User: The target is a bacterial DUF1064 domain-containing protein.

Target sequence: MSQRVYEDVGRGRYDINGKEMFFRSKWEANYALYLDFLVKQKQIKKWAYEEDTFIFDKIKFGTRSYKPDFKVYNEDKNFEYHEVKGHMTARSKTQIKRMAKYYPDIKLIIIDEDIYEDIKKKLGKMLKFY

Starting minibinder: MSLAEKVEEFMKDMSPEARRKIKEVVKELRKAGIKSIEEIERFIRNKLQSSLIARLLIVVLKMQ

Computed backbone of the complex, before any changes:
Amino acid sequence: MSQRVYEDVGRGRYDINGKEMFFRSKWEANYALYLDFLVKQKQIKKWAYEEDTFIFDKIKFGTRSYKPDFKVYNEDKNFEYHEVKGHMTARSKTQIKRMAKYYPDIKLIIIDEDIYEDIKKKLGKMLKFY
Amino acid sequence: MSLAEKVEEFMKDMSPEARRKIKEVVKELRKAGIKSIEEIERFIRNKLQSSLIARLLIVVLKMQ
Repeated sequence: MSQRVYEDVGRGRYDINGKEMFFRSKWEANYALYLDFLVKQKQIKKWAYEEDTFIFDKIKFGTRSYKPDFKVYNEDKNFEYHEVKGHMTARSKTQIKRMAKYYPDIKLIIIDEDIYEDIKKKLGKMLKFY
Repeated sequence: MSLAEKVEEFMKDMSPEARRKIKEVVKELRKAGIKSIEEIERFIRNKLQSSLIARLLIVVLKMQ
């Protein structure tokens, strides 16, 4: 059975340091553990899951909105979005291109497999990644 | 272990892109004459705040 079929298997409820939260994948849940650790290490101020939706109202076809996985708040009310993608699809590439075109001042950072695995190698055991 | 040795250990099992990024960071640190963990953290926060790999480096170095 391929990994793409099992991506939905990781969808569900996870414990994030004593708080039960719903995530659409295991990778998202593990990334939340990492972000929460960054808060504790004072590297970021706070984070939120699926807090904002961006609308692309100048397009007529295809996906007209996009909801980034995470909003990450830095000091002085600065923020950025992180999208956790274990697999870059044509749709994901389109959404990234649309964000760059229609919201050029919005910082969107893609957490691909290489970055995710680098984080997991250094912190996954300590943070008890699922 | 020296700071330089800690950075080498940090990057040895990481992705090629991460190693390339860390080598760029090291070059900038050498150019600026920075040698302490506190100075490295301040430099990265000020110049490389959105760098995911540089942020991971800071966190790992501070745990040691």

Advisor: All structures and binding effects discussed here are computed predictions rather than measurements.

User: Does predicted binding survive Phe10Arg + Arg45His in the binder intact?

Advisor: No, it weakens, so the starting design remains the running best. Arg10 keeps the backbone hydrogen bond to target Lys122 but loses the ring's packing against it. His45 drops a hydrogen bond to the backbone of target Lys42. Either loss could matter.

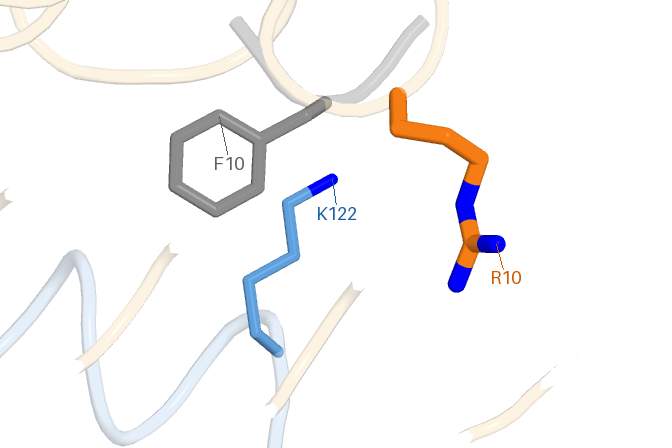
Phe10Arg beside target Lys122, with the old side chain gray, the new one orange and the target blue. Each close-up shows one of several predicted models, with close polar atoms joined by dashes; the description keeps to bonds found in a majority of the models.

User: Would Phe10Asn + Ile58Met + Val59Ala be considered affinity-maturing?

Advisor: No, it erodes predicted affinity. Asn10 also gives up packing against target Lys122. Met58 takes over the contact with target Gln43 from position 59, where alanine still meets target Phe37 and adds a backbone hydrogen bond to target Gln41. These gains apparently fall short of the losses.

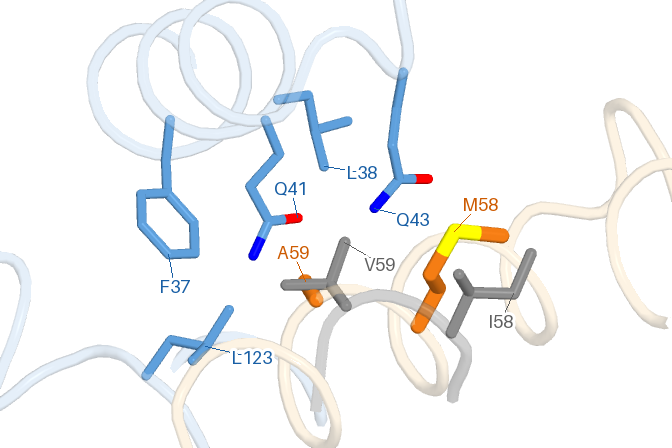
Val59Ala and Ile58Met near target Phe37, Gln41 and Gln43.

User: Would Met14Leu + Ser15Lys be expected to raise or lower binding?

Advisor: Raise it, most likely, and this mutant becomes the running best. Leu14 stays against target Asp118 but leaves target Lys122. Lys15 trades serine's side-chain hydrogen bond to Asp118 for packing, keeping the backbone bond and the contact with target Asp114. A positive charge plausibly suits this acidic patch, though neither replacement is tested alone.

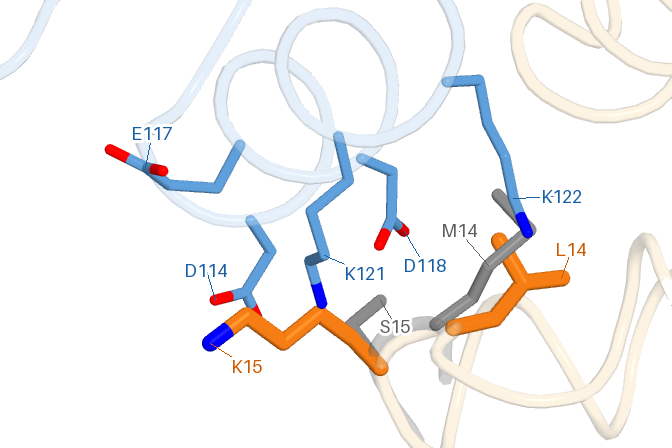
Ser15Lys and Met14Leu near target Asp114, Asp118 and Lys122.

User: Is Ala18Ser + Asn46Lys + Ser51Pro likely to harm binding?

Advisor: No, it is predicted to be neutral, and is not carried forward. Ser18 gains a hydrogen bond to target Asp118, while positions 46 and 51 make no lasting contact before or after. Binder Leu52 loses target Ile111, perhaps offsetting the gain.

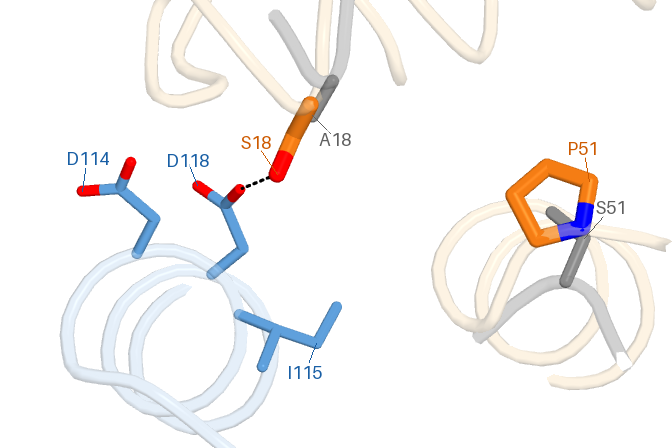
Ala18Ser and Ser51Pro with target Asp114, Ile115 and Asp118.

User: Does modelled binding survive Ser51Pro + Arg55Ser intact?

Advisor: No, it weakens sharply, and the binder can no longer be placed reliably. Serine removes the long arginine side chain that lies against target Leu38. That is the likelier cause, since Pro51 also appears in the preceding neutral mutant.

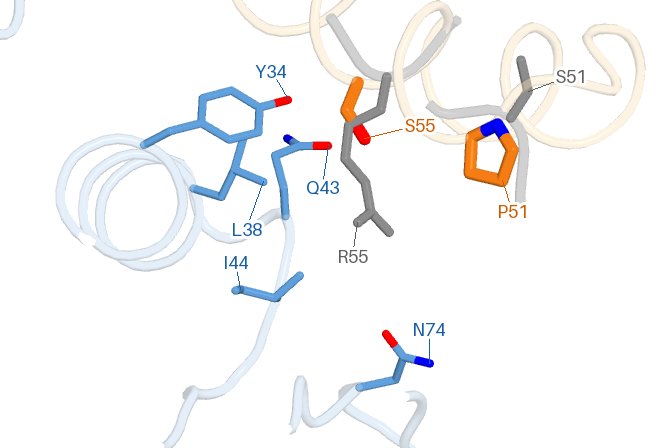
Arg55Ser and Ser51Pro with target Tyr34, Leu38 and Gln43.

User: Would Ile37Phe count as affinity-maturing?

Advisor: No, computed affinity erodes. Neither side chain holds a contact with the target, and although binder Val59 shifts from target Leu123 to Gln43, the contacts offer no clear explanation.

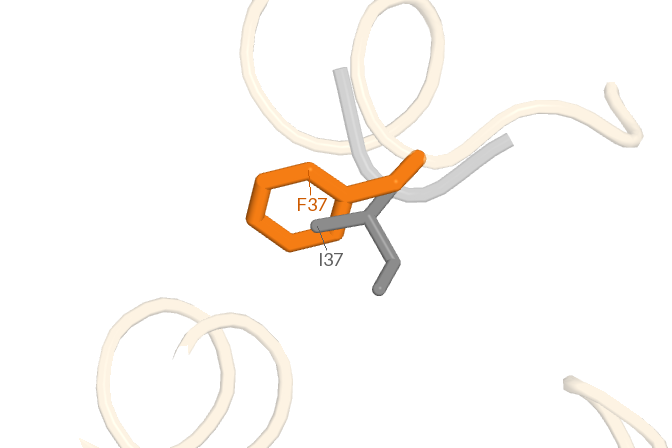
Ile37Phe on the binder, with no target residue close enough to draw.

User: Relative to the running best, should Ser51Pro + Arg55Ser + Met63Leu raise or lower binding?

Advisor: Lower it greatly, according to the prediction, which yields no dependable bound arrangement. Besides losing Arg55, this mutant swaps the flexible methionine lying against target Phe37, Leu123 and Met126 for a branched leucine. The other two replacements already fare badly together, so leucine's own effect is unknown.

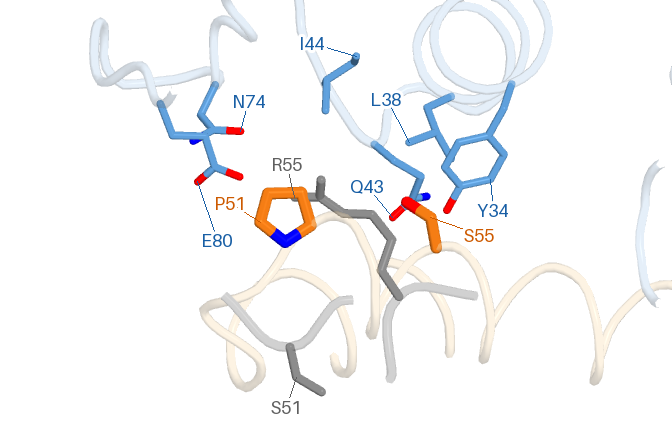
Arg55Ser and Ser51Pro with target Leu38, Asn74 and Glu80.

User: Is Asp13Val likely to be harmful?

Advisor: Yes, it is predicted to be very harmful, leaving the binder's placement uncertain. Asp13 sits in a loop, resting against target Lys121 and making a backbone hydrogen bond to it. Valine removes a negative charge near the target's lysines, and its branching may strain the loop.

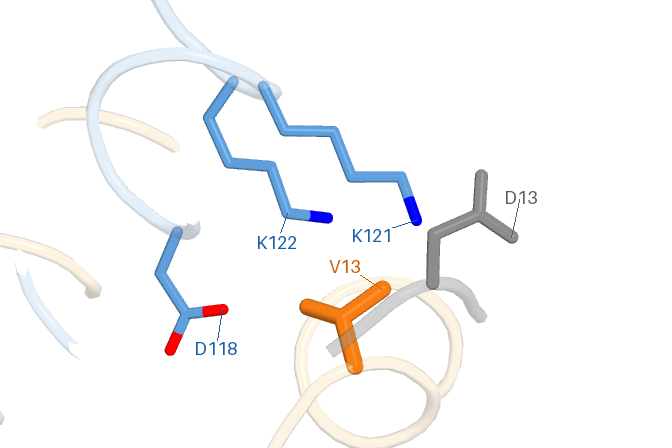
Asp13Val near target Asp118, Lys121 and Lys122.

User: Does predicted binding come through Phe10Ala intact?

Advisor: No, it weakens severely. The backbone hydrogen bond to target Lys122 persists, but the ring's packing disappears, and binder Leu56 loses target Tyr34 and Lys122. This single replacement suggests that covering the lysine's hydrocarbon stem matters, consistent with the arginine and asparagine mutants.

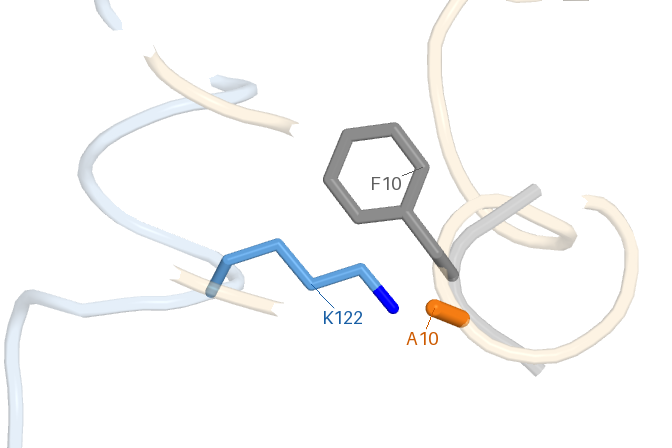
Phe10Ala beside target Lys122.

User: Would Arg45Tyr + Ile53Met mature affinity?

Advisor: No, expected affinity falls. Tyr45 loses arginine's faint contacts with target Lys42 and Gln43. Ile53 sits against target Ile115, whereas methionine only grazes target Asp118, so lost hydrophobic packing may contribute.

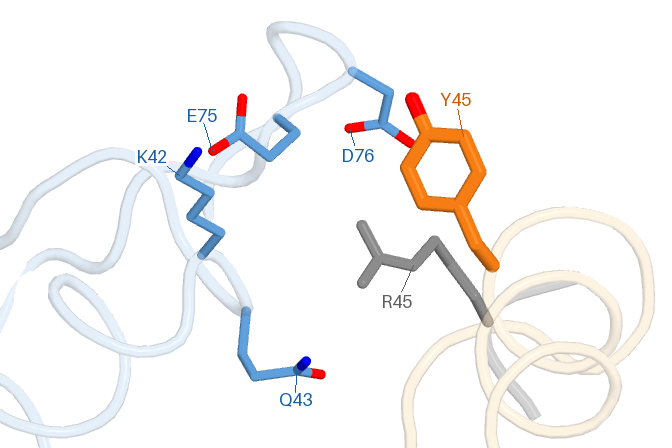
Arg45Tyr near target Lys42, Gln43, Glu75 and Asp76.

User: Would Arg55Tyr be expected to raise or lower binding?

Advisor: Lower it, and by a large predicted margin. Tyrosine keeps target Leu38, adds target Gln43 and Ile44, and hydrogen-bonds to target Asn74. However, binder Leu56 loses target Tyr34, and binder Val59 moves off target Leu123. The ring may displace its helix, or arginine's charge may matter; extra contacts alone do not make a better design.

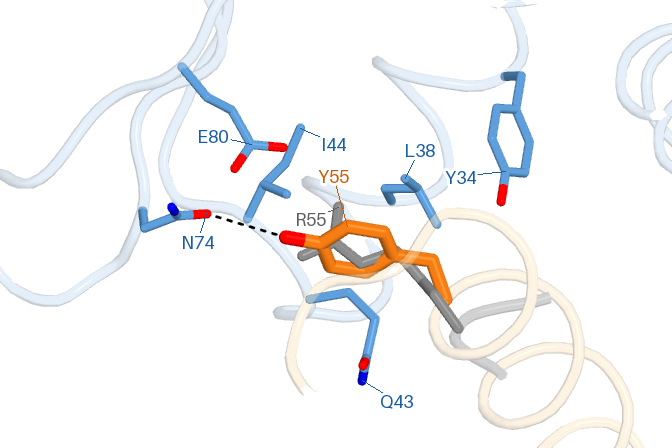
Arg55Tyr among target Leu38, Gln43, Ile44 and Asn74.

User: Is Glu41His likely to hurt binding?

Advisor: Yes, it is predicted to hurt. Glu41, in the third helix, hydrogen-bonds to target Gln43, which histidine merely brushes. The carboxylate is probably a better partner for that amide.

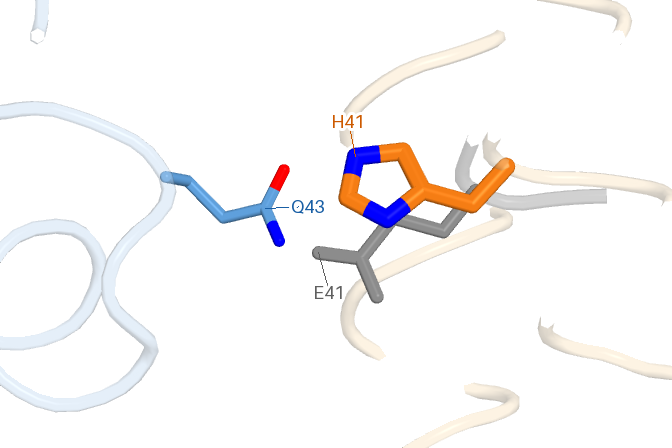
Glu41His beside target Gln43.

User: Does computed binding survive Phe10Tyr + Asp13Asn + Val60Thr?

Advisor: No, it weakens drastically, with no trustworthy bound structure. All three original residues lie against target Lys121 or Lys122. Adding hydroxyls to two nonpolar side chains while removing a negative charge may spoil that fit, but the effects cannot be separated.

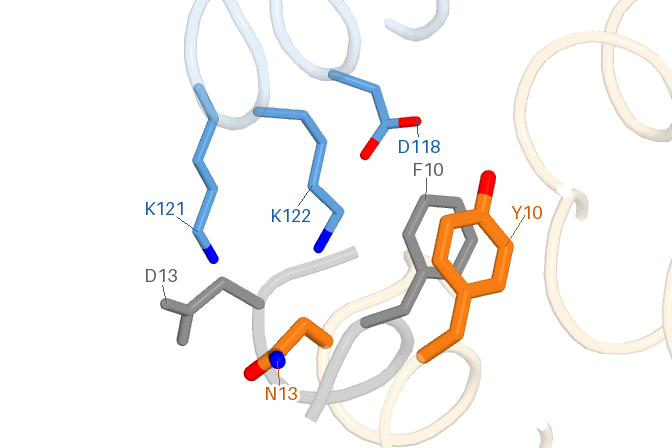
Asp13Asn and Phe10Tyr near target Asp118, Lys121 and Lys122.

User: Would Ala18Ser alone be considered affinity-maturing?

Advisor: Yes, it matures predicted affinity and joins the running best. Alanine, in the second helix, scarcely reaches target Asp118, whereas serine's hydroxyl hydrogen-bonds to it. Binder Lys15 also gains contact with target Glu117. The accompanying replacements may have masked this benefit earlier.

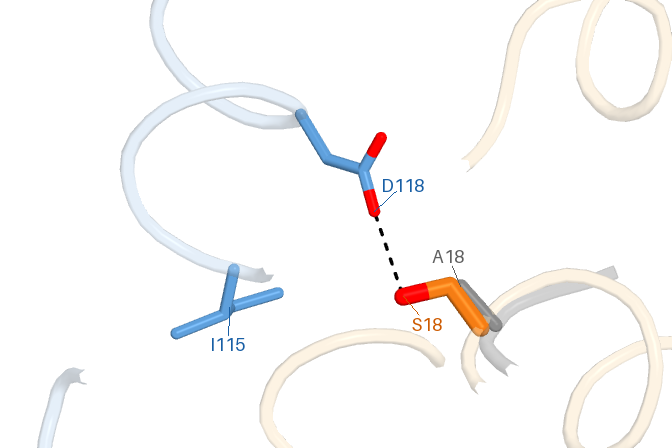
Ala18Ser near target Ile115 and Asp118.

User: Should Leu29Val + Gln49Pro + Leu52Val raise or lower predicted binding?

Advisor: Raise it, most likely, and all three enter the running best. Val52 keeps target Ile111 and Ile115 but releases target Ile109. Pro49 shifts a glancing loop contact from target Asn74 and Asp76 to Glu80 and Lys107, while position 29 stays off the interface. Proline may stiffen the loop, but the contacts do not explain the gain.

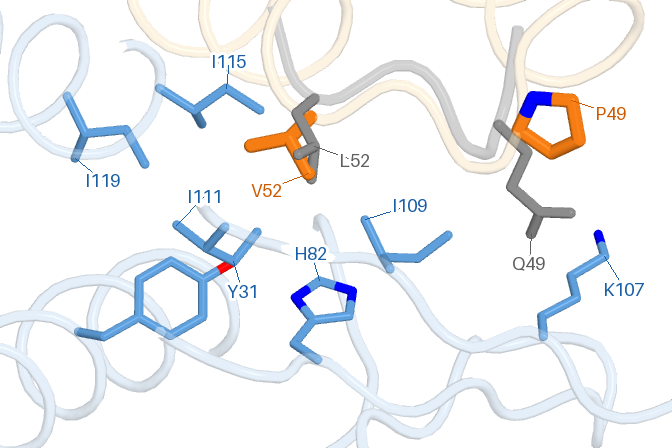
Leu52Val and Gln49Pro with target Lys107, Ile109, Ile111 and Ile115.

User: Is Lys15His + Ser18Lys + Lys62Ser likely to be harmful?

Advisor: Yes, the predicted harm is large. His15 loses lysine's salt bridge to target Glu117 and its packing against target Asp118. Lys18 meets target Ile115 instead of hydrogen-bonding to Asp118, and position 62 remains marginal. A looser hold on the acidic patch is a plausible cause.

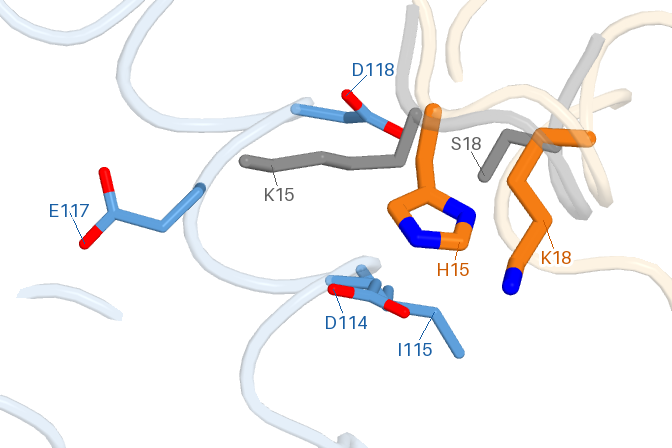
Lys15His and Ser18Lys near target Asp114, Ile115, Glu117 and Asp118.

User: Does modelled binding survive Ile58Ser intact?

Advisor: No, it drops steeply, and the binding position becomes uncertain. Ile58 only skims target Gln43, so direct contact explains little. A small polar residue may deprive the fourth helix of hydrophobic support.

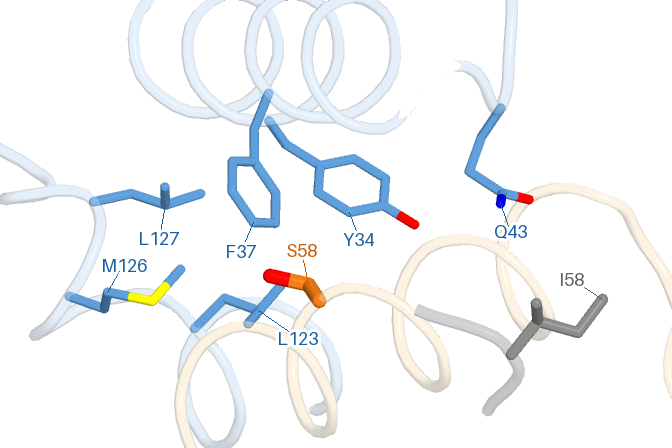
Ile58Ser laid onto the earlier design's pose, with target Tyr34, Phe37, Gln43 and Leu123.

User: Would Glu9Gln be an affinity-maturing change?

Advisor: No, predicted affinity stays flat, and the running best stands. Both side chains lie at the fringe of target Lys122, so this charge seems dispensable.

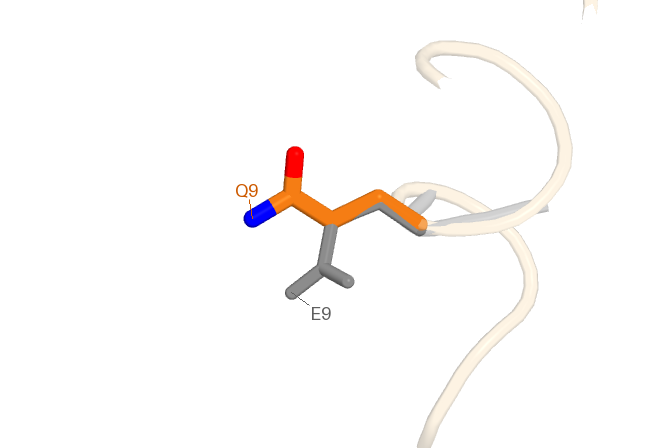
Glu9Gln on the binder, with no target residue close enough to draw.

User: Which design is best overall, and what does this target want?

Advisor: The best carries Met14Leu + Ser15Lys + Ala18Ser + Leu29Val + Gln49Pro + Leu52Val. It is predicted to bind far better than the start, with a confidently modelled interface.

Its sequence: MSLAEKVEEFMKDLKPESRRKIKEVVKEVRKAGIKSIEEIERFIRNKLPSSVIARLLIVVLKMQ

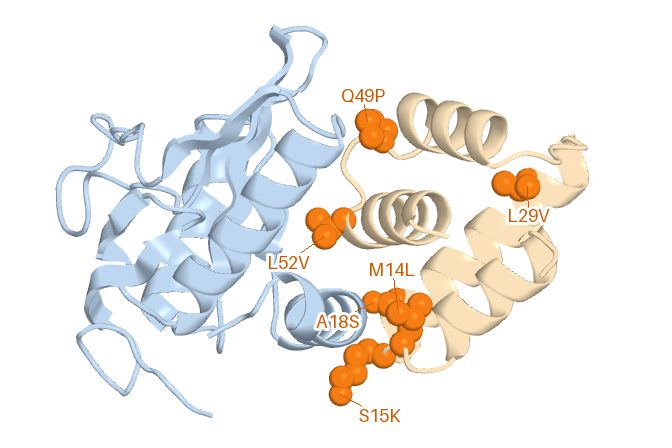
The final complex, with the target pale blue, the binder pale orange and the replaced side chains as orange spheres.

At the target's acidic patch of Asp114, Glu117 and Asp118, the predictions favor a small hydrogen-bond donor at binder position 18, together with Leu14 and a positively charged Lys15. Beside target Lys121 and Lys122, they favor keeping binder Asp13 and the ring of Phe10.

The binder's fourth helix supplies the hydrophobic face: Val52 meets target Ile111 and Ile115, Leu56 meets target Tyr34, Ile119 and Leu123, and Val59 and Met63 cover target Phe37. On that helix, the predictions also favor the long Arg55 against target Leu38 and a nonpolar Ile58. Binder Glu41 and Ser50 add hydrogen bonds to target Gln43 and Glu80, respectively.

In the binder, they disfavor removing the ring at 10, and placing valine at 13, phenylalanine at 37, histidine at 41, tyrosine at 55 or serine at 58. Even positions with little target contact are not necessarily free to change.